The target is competence protein ComFB from Bacillales.

Target sequence: MTEPILVNVTEEIVHGLVRFLLFGPEYQTFCHCEKCEMEIAAYTLNRLPSNYVSTAEAREEVYNKLNNPIYISLLNKEIIRAIYAVGKSQNHS

Starting nanobody, numbered sequentially along the chain: QVQLVESGGALVQPGGSLRLSCAASGRTAGIDAMTWYRQAPGKEREWVAYISWSTGSTAYEDSVKGRFTISRDDARNTVYLQMNSLKPEDTAVYYCAADWVGRLRYHRYWGQGTQVTVSS

In silico complex, binder last:
Amino acid sequence: MTEPILVNVTEEIVHGLVRFLLFGPEYQTFCHCEKCEMEIAAYTLNRLPSNYVSTAEAREEVYNKLNNPIYISLLNKEIIRAIYAVGKSQNHS
Amino acid sequence: QVQLVESGGALVQPGGSLRLSCAASGRTAGIDAMTWYRQAPGKEREWVAYISWSTGSTAYEDSVKGRFTISRDDARNTVYLQMNSLKPEDTAVYYCAADWVGRLRYHRYWGQGTQVTVSS
């Protein structure tokens, strides 16, 4: 039995994918500061169901279940929408 | 496309301390969590400590709680495992793993491991 956690697996995946896309070649002209990353992630997450887990073992199970092309494609579409909604209009200070 | 390099494994006496490092390089922007695993001779690989990249939340396997601490350095894309009060039972090859999300899939990258031996 492991130490309890409270983790939203969707949030972890979105955070990683936002950074992957934003730091990719298509979005080099968009702001890459932490505030913009958080705004893009928040915009995305408010449009997706959450996946909270309370153990590291449960996190592993959910993470593996969500690792499929249909779900990842949905995330990409939502994040790209968020990048355009937030990225060019955001103030960095 | 992420490379992980562990370091810091050594031979130590019971009660001693070690600090392991896992440096990530390459396309690190997709990393969303990092985990230390270990594998003792004749046993299956088991997770040891976890850290979320988004929140910094941590979790530990019961046998290492209070003795091991995972931490990270975002600027260097590196995680550490501080191991105190080491026991012979902690003898294993320690691996770091990075959970990484790219455009088409999730992938887990592994390092090659670093040997920790606790014996008198």
């Amino acid at each position: 039995m492991t130490e309890p956690i409270l983790v939203n697996v969707t949030e972890e995946i979105v955070h990683g994918l936002v950074r992957f896309l934003l730091f990719g070649p298509e979005y080099q002209t968009f702001c890459h500061c932490e505030k913009c990353e958080m705004e893009i992630a928040a915009y995305t997450l408010n449009r997706l169901p959450s996946n909270y887990v309370s153990t590291a073992e449960a996190r592993e199970e959910v993470y593996n279940k969500l690792n499929n092309p249909i779900y990842i494609s949905l995330l990409n579409k939502e994040i790209i929408r968020a990048i355009y909604a937030v990225g060019k209009s955001q103030n960095h200070s | 496309q992420v490379q992980l390099v562990e370091s810091g494994g050594a031979l130590v006496q019971p009660g001693g301390s070690l600090r392991l490092s896992c440096a990530a390089s390459g396309r690190t922007a997709g990393i969303d969590a990092m985990t230390w695993y270990r594998q003792a001779p004749g046993k299956e690989r088991e997770w040891v400590a976890y850290i979320s990249w988004s929140t910094g939340s941590t979790a530990y396997e019961d046998s290492v709680k209070g003795r091991f601490t995972i931490s990270r350095d975002d600027a260097r894309n590196t995680v550490y495992l501080q191991m105190n009060s080491l026991k012979p039972e902690d003898t294993a090859v320690y691996y770091c793993a990075a959970d990484w999300v790219g455009r088409l899939r999730y992938h887990r990258y592994w390092g090659q491991g670093t040997q920790v031996t606790v014996s008198s």

All structures and binding effects here are computed estimates that only experiments could confirm.

## Design 1: CDR1 and CDR3

For binding to the target, the nanobody replacements Ala29Asp/Asp99Trp are predicted to be very harmful. Ala29 rests against target Arg19 and Phe23, while Asp99 forms a salt bridge with target Arg59 and contacts Tyr63. The variant has no reliable pose, but tryptophan cannot keep that charge pair, which may contribute. The starting nanobody remains the incumbent, the best design so far.

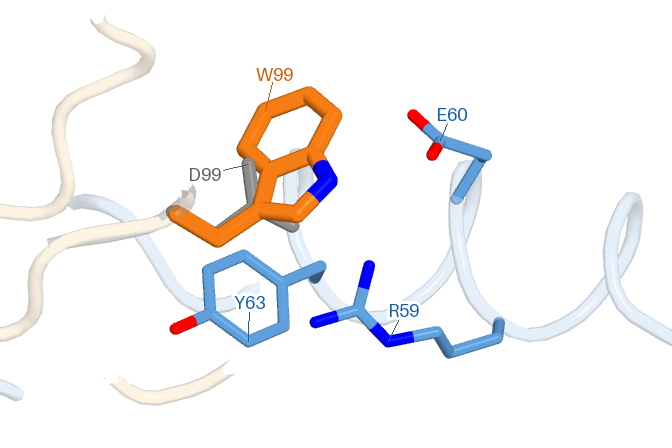
Asp99Trp laid onto the earlier pose, with the old side chain gray, the new one orange, and target Arg59, Glu60 and Tyr63 blue. Here and below, any dashes link polar atoms that lie close in one sampled model; the text counts only contacts that most of the models share.

## Design 2: CDR1 and CDR3

It seems that Ala29Ser/Arg105Leu, placed in the incumbent, is unfavorable to predicted binding. Serine brings a hydroxyl to where alanine meets target Arg19 and Phe23, and leucine removes a charge that only grazes target Asn67 and Ile72. The new pose is too uncertain to show which matters, and neither is kept.

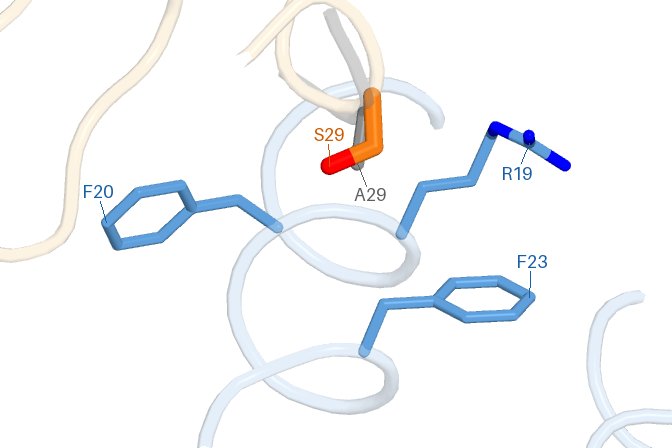
Ala29Ser beside target Arg19, Phe20 and Phe23.

## Design 3: within CDR1

Gly30Met/Ala33Gly is expected to weaken binding. Gly30 lies lightly against target Gly16 and Phe20, and Ala33 against target Arg59. These faint contacts explain little, and the variant cannot be placed confidently. Moving a glycine might alter the loop's preferred shape. The incumbent stays.

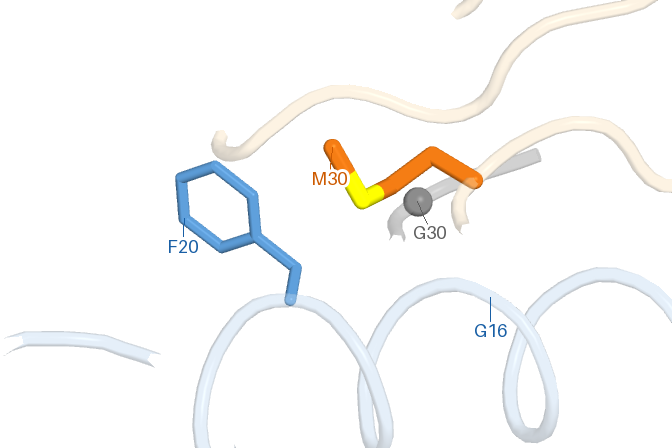
Gly30Met near target Gly16 and Phe20.

## Design 4: within CDR3

For binding to the target, Val101Thr/Tyr106Phe is predicted to be highly beneficial. Tyr106 contacts target Tyr63 and Asn67. Phenylalanine keeps these, including the backbone hydrogen bond to Asn67, and also reaches target Ile13, Leu66, Tyr71, Ile72 and Leu75. Shedding the hydroxyl plausibly lets the ring settle into this largely hydrophobic pocket. Thr101 retains valine's contact with target Leu17 but loses Ile13. The contacts point toward Phe106, though the effects are not separated, and both replacements enter the new incumbent.

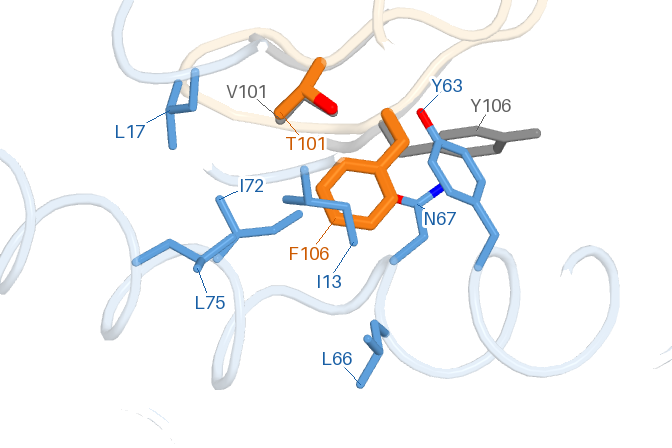
Tyr106Phe and Val101Thr among target Ile13, Leu17, Tyr63, Leu66, Asn67, Ile72 and Leu75.

## Design 5: CDR2 and CDR3

In the incumbent, Trp53Leu/Phe106Tyr seems strongly unfavorable to computed binding. It removes the indole beside target His15 and returns a hydroxyl to the ring at binder position 106. A cost for burying that hydroxyl would fit design 4, but no dependable pose supports the inference. Both replacements are dropped.

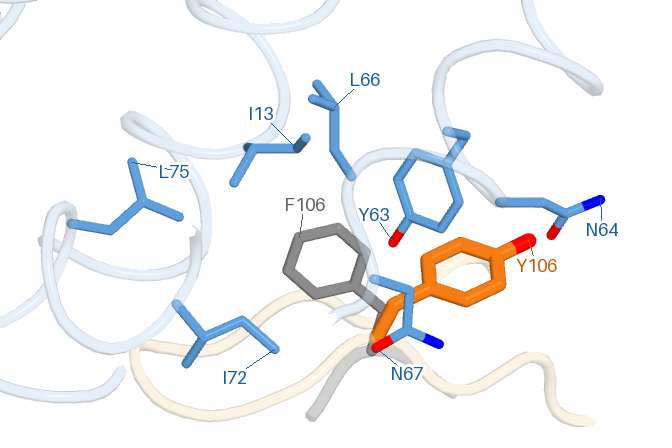
Phe106Tyr overlaid on the earlier pose, with target residues including Ile13, Tyr63, Leu66 and Leu75.

## Design 6: CDR1 and CDR2

Ala29Tyr/Ser52Tyr is expected to weaken binding greatly. Ala29 sits against target Arg19 and Phe23, and Ser52 hydrogen-bonds to target Glu12. Large rings could crowd either site, although the variant's placement is unresolved. The incumbent keeps its small side chains.

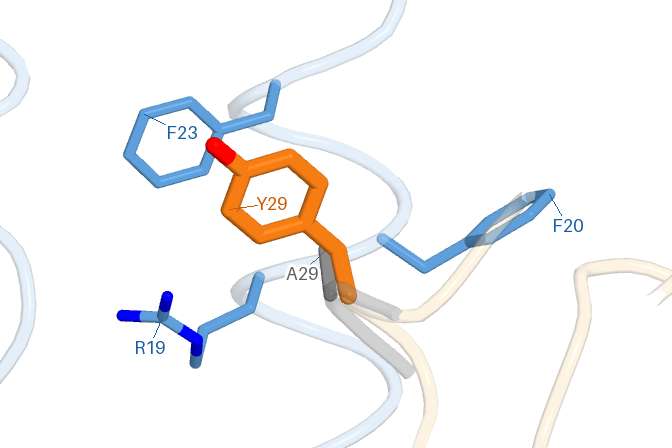
Ala29Tyr beside target Arg19, Phe20 and Phe23.

## Design 7: within CDR3

For binding to the target, Thr101Val/Leu104Gly is modelled as beneficial. Valine has a methyl in place of threonine's hydroxyl and recovers contact with target Ile13 alongside Leu17, a sensible match for nonpolar neighbors. Binder position 104 only brushes target Ile72 before and after, while binder Asp32 regains a salt bridge with target Arg59. Either replacement could be responsible, and both carry forward.

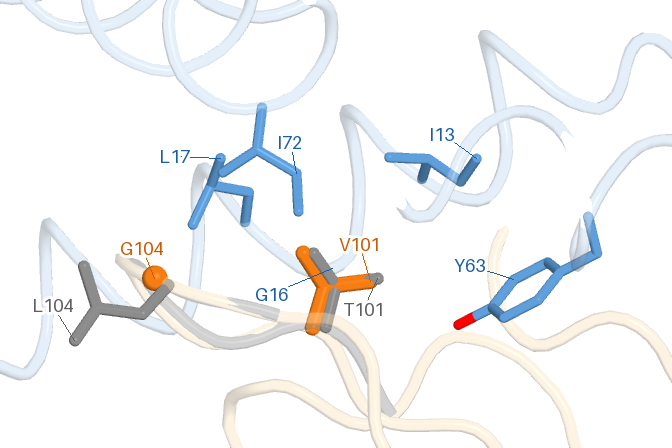
Thr101Val and Leu104Gly with target Ile13, Gly16, Leu17, Tyr63 and Ile72.

## Design 8: CDR1 and CDR2

It seems that Arg27Trp/Ser52Gln, added to the incumbent, is very unfavorable to predicted binding. Arg27 lies against target Phe20, where a rigid indole may fit less easily. Glutamine may be too long to reproduce serine's hydrogen bond to target Glu12, echoing the size concern in design 6. No trustworthy pose settles the question, and the pair is discarded.

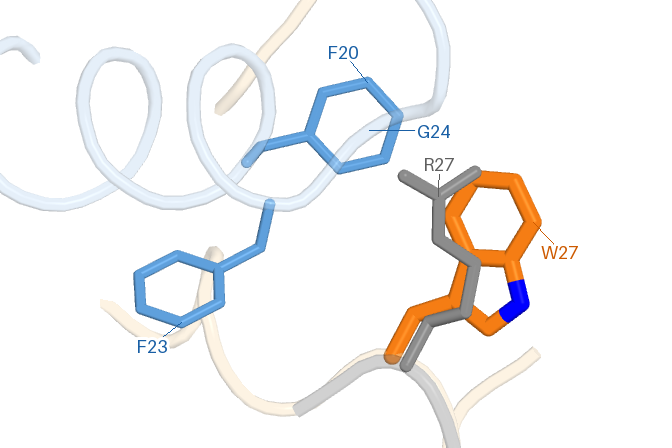
Arg27Trp laid onto the earlier pose near target Phe20, Phe23 and Gly24.

## Design 9: CDR2 and CDR3

Trp53Pro/Arg108Gln is expected to weaken binding sharply. Proline removes the ring that meets target His15 and constrains the backbone. Glutamine gives up a salt bridge to target Glu60, though it also removes a positive charge close to target Arg59. With the new geometry uncertain, loop distortion is only one possible cause. The incumbent holds.

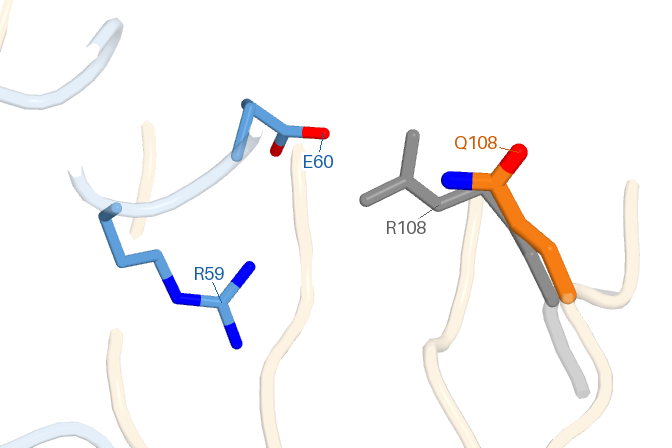
Arg108Gln superimposed on the earlier pose beside target Arg59 and Glu60.

## Design 10: CDR1 and CDR3

For binding to the target, Asp32Thr/Arg105Gly is predicted to bring a large benefit. Thr32 keeps aspartate's contact with target Glu12 and hydrogen bond to Tyr63, but loses the packing against that ring and the salt bridge to target Arg59. Gly105, like arginine, hardly meets target Asn67 and Ile72. Elsewhere, binder Asp99 and Val101 lose their packing against target Tyr63 and Ile13, respectively.

These losses do not explain the gain. A neutral residue may be more comfortable beside target Glu12, or glycine may relax CDR3. This design becomes the incumbent.

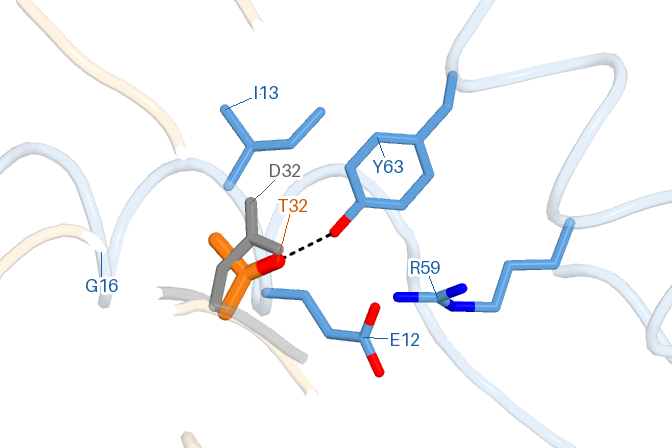
Asp32Thr among target Glu12, Ile13, Gly16, Arg59 and Tyr63.

## Design 11: CDR2 and CDR3

Placed in the incumbent, Ala59Lys/Phe106Glu appears unfavorable to modelled binding. Lysine extends alanine's contact with target Glu3 to Pro4 and Ile5. Glu106 keeps the backbone hydrogen bond to target Asn67 but loses Leu66, Tyr71, Ile72 and Leu75. A carboxylate is probably a poor match for this greasy pocket. Neither replacement is retained.

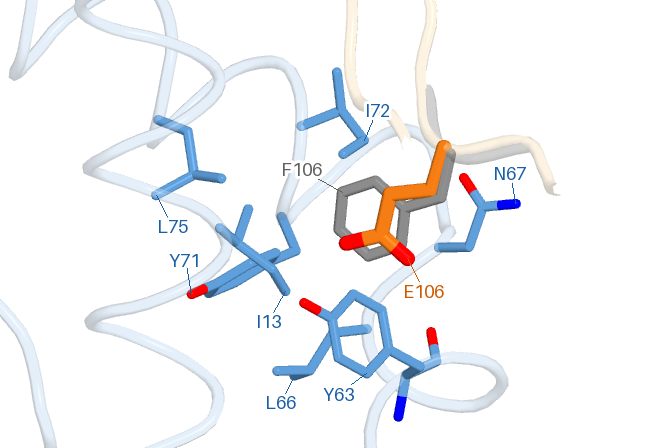
Phe106Glu with target Ile13, Tyr63, Leu66, Asn67, Tyr71, Ile72 and Leu75.

## Design 12: CDR1 and CDR3

Ile31Met/Gly105Leu is expected to weaken binding. Binder position 31 remains peripheral, skimming target His15 as well as Gly16, and Leu105 makes firmer contact with target Asn67 than glycine does. Farther away, binder Tyr50 loses target Val7, while binder Ala59 and Tyr60 lose their hold on target Glu3. The nanobody may shift enough to outweigh the local gain. The incumbent is unchanged.

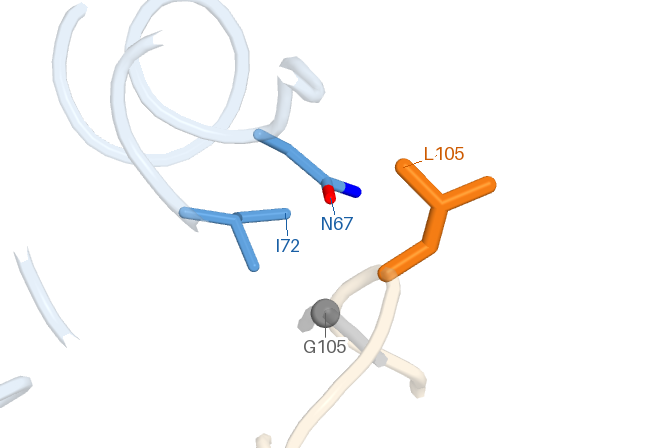
Gly105Leu beside target Asn67 and Ile72.

## Design 13: CDR1 and CDR3

For binding to the target, Gly30Tyr/Phe106Leu is computed to be very harmful. Leucine is hydrophobic but, unlike phenylalanine, does not reach target Leu66, Tyr71 or Leu75. Tyr30 adds packing against target Arg19 and Phe20, while binder Ala29 trades its packing against target Arg19 and Phe23 for a backbone hydrogen bond to Arg19. An underfilled pocket and a rearranged CDR1 could both contribute, and the pair is set aside.

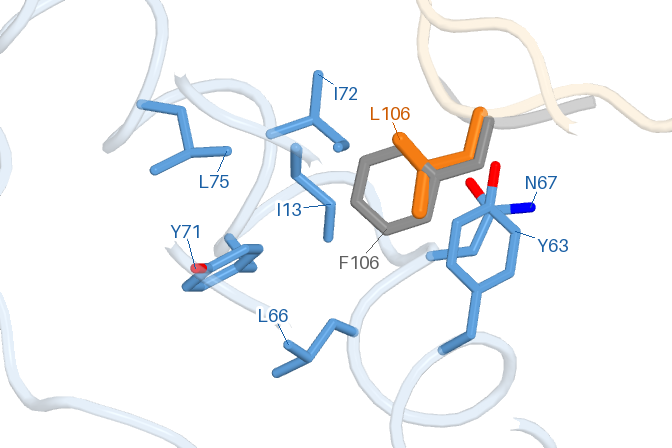
Phe106Leu with target Ile13, Tyr63, Leu66, Asn67, Tyr71, Ile72 and Leu75.

## Design 14: within CDR3

It seems that Arg103Gln/Arg108His is inconsequential for predicted binding. In the incumbent, these arginines form salt bridges with target Glu26 and Glu60, respectively. Gln103 keeps the backbone hydrogen bond to target Asn76 and nestles against Phe20 and Leu21, while His108 makes no stable contact. New packing and less repulsion from target Arg59 may offset the lost bridges. The incumbent stays.

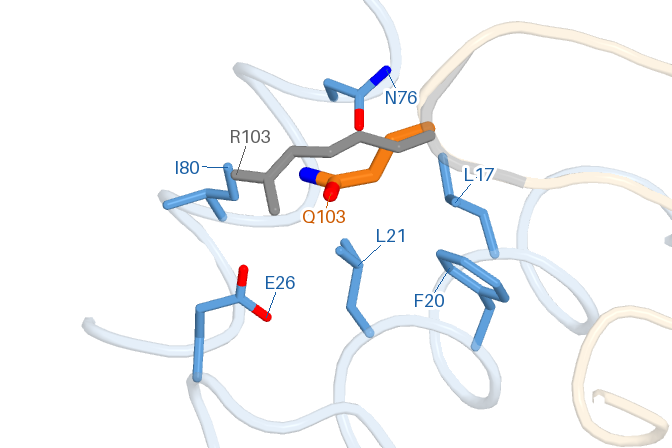
Arg103Gln near target Leu17, Phe20, Leu21, Glu26 and Asn76.

## Design 15: CDR1 and CDR3

Thr32His/Arg103Lys is expected to leave binding about as it is. Lys103 preserves the salt bridge to target Glu26 and backbone hydrogen bond to Asn76, adding contact with Phe20 and Leu21. His32 keeps the hydrogen bond to target Tyr63 and gains one to Glu12. However, binder Ser52 loses its own bond to that glutamate, and binder Asp99 now has its negative charge close by. These changes may cancel, and neither replacement is adopted.

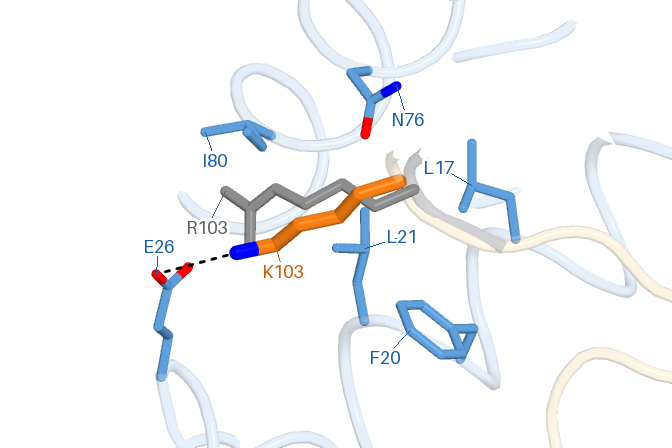
Arg103Lys near target Leu17, Phe20, Leu21, Glu26 and Asn76.

## Design 16: within CDR2

For binding to the target, Trp53Leu/Thr55Ser is predicted to be inconsequential. Before and after, these positions make only glancing contact with target His15 and Glu11, respectively, and the incumbent stands. Tolerance of Leu53 here suggests that Phe106Tyr drives the loss in design 5, although Trp53 sits more firmly against the target in that earlier background.

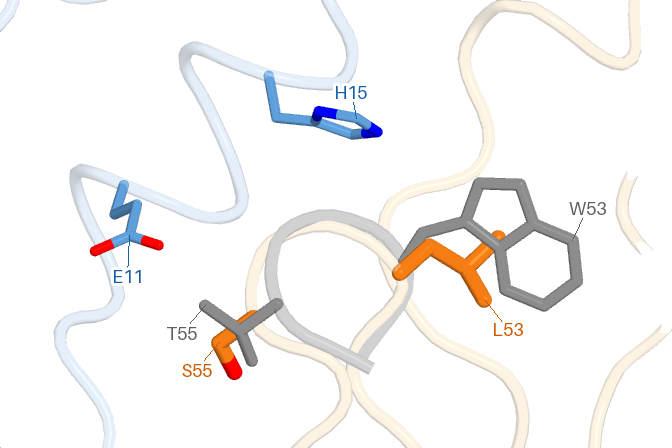
Trp53Leu and Thr55Ser beside target Glu11 and His15.

## What ComFB wants from a binder

The best overall is design 10, with a confidently modelled interface and far better predicted binding than the start. Its net changes are Asp32Thr/Leu104Gly/Arg105Gly/Tyr106Phe.

Final sequence: QVQLVESGGALVQPGGSLRLSCAASGRTAGITAMTWYRQAPGKEREWVAYISWSTGSTAYEDSVKGRFTISRDDARNTVYLQMNSLKPEDTAVYYCAADWVGRGGFHRYWGQGTQVTVSS

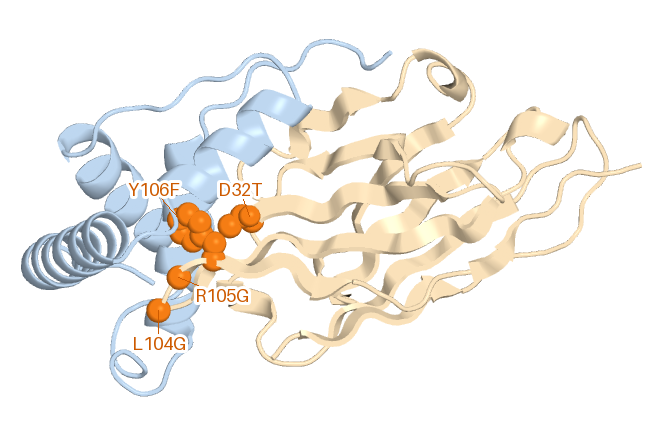
The final complex, with the target pale blue, the binder pale orange and side chains that differ from the start as orange spheres.

Because the replacements come in pairs, preferences at single positions are inferences. The predictions most consistently favor phenylalanine at binder position 106, filling the pocket lined by target Ile13, Tyr63, Leu66, Tyr71, Ile72 and Leu75. Nearby, they favor nonpolar Val101 against target Leu17 and glycines at binder positions 104 and 105. Binder Trp100, never varied, rests on target Phe20.

Around target Glu12, the favored binder has a neutral hydrogen-bonding residue at 32, such as threonine, and hydroxyls from Tyr50 and Ser52. It also keeps acidic Asp99 paired with target Arg59, and small Ala29 against target Arg19 and Phe23. Binder position 103 appears more permissive, with arginine, lysine and glutamine all preserving the backbone bond to target Asn76.

On the binder, the predictions argue against tyrosine, glutamate or leucine at 106, larger side chains at 29, 30 and 52, tryptophan at 99 and proline at 53.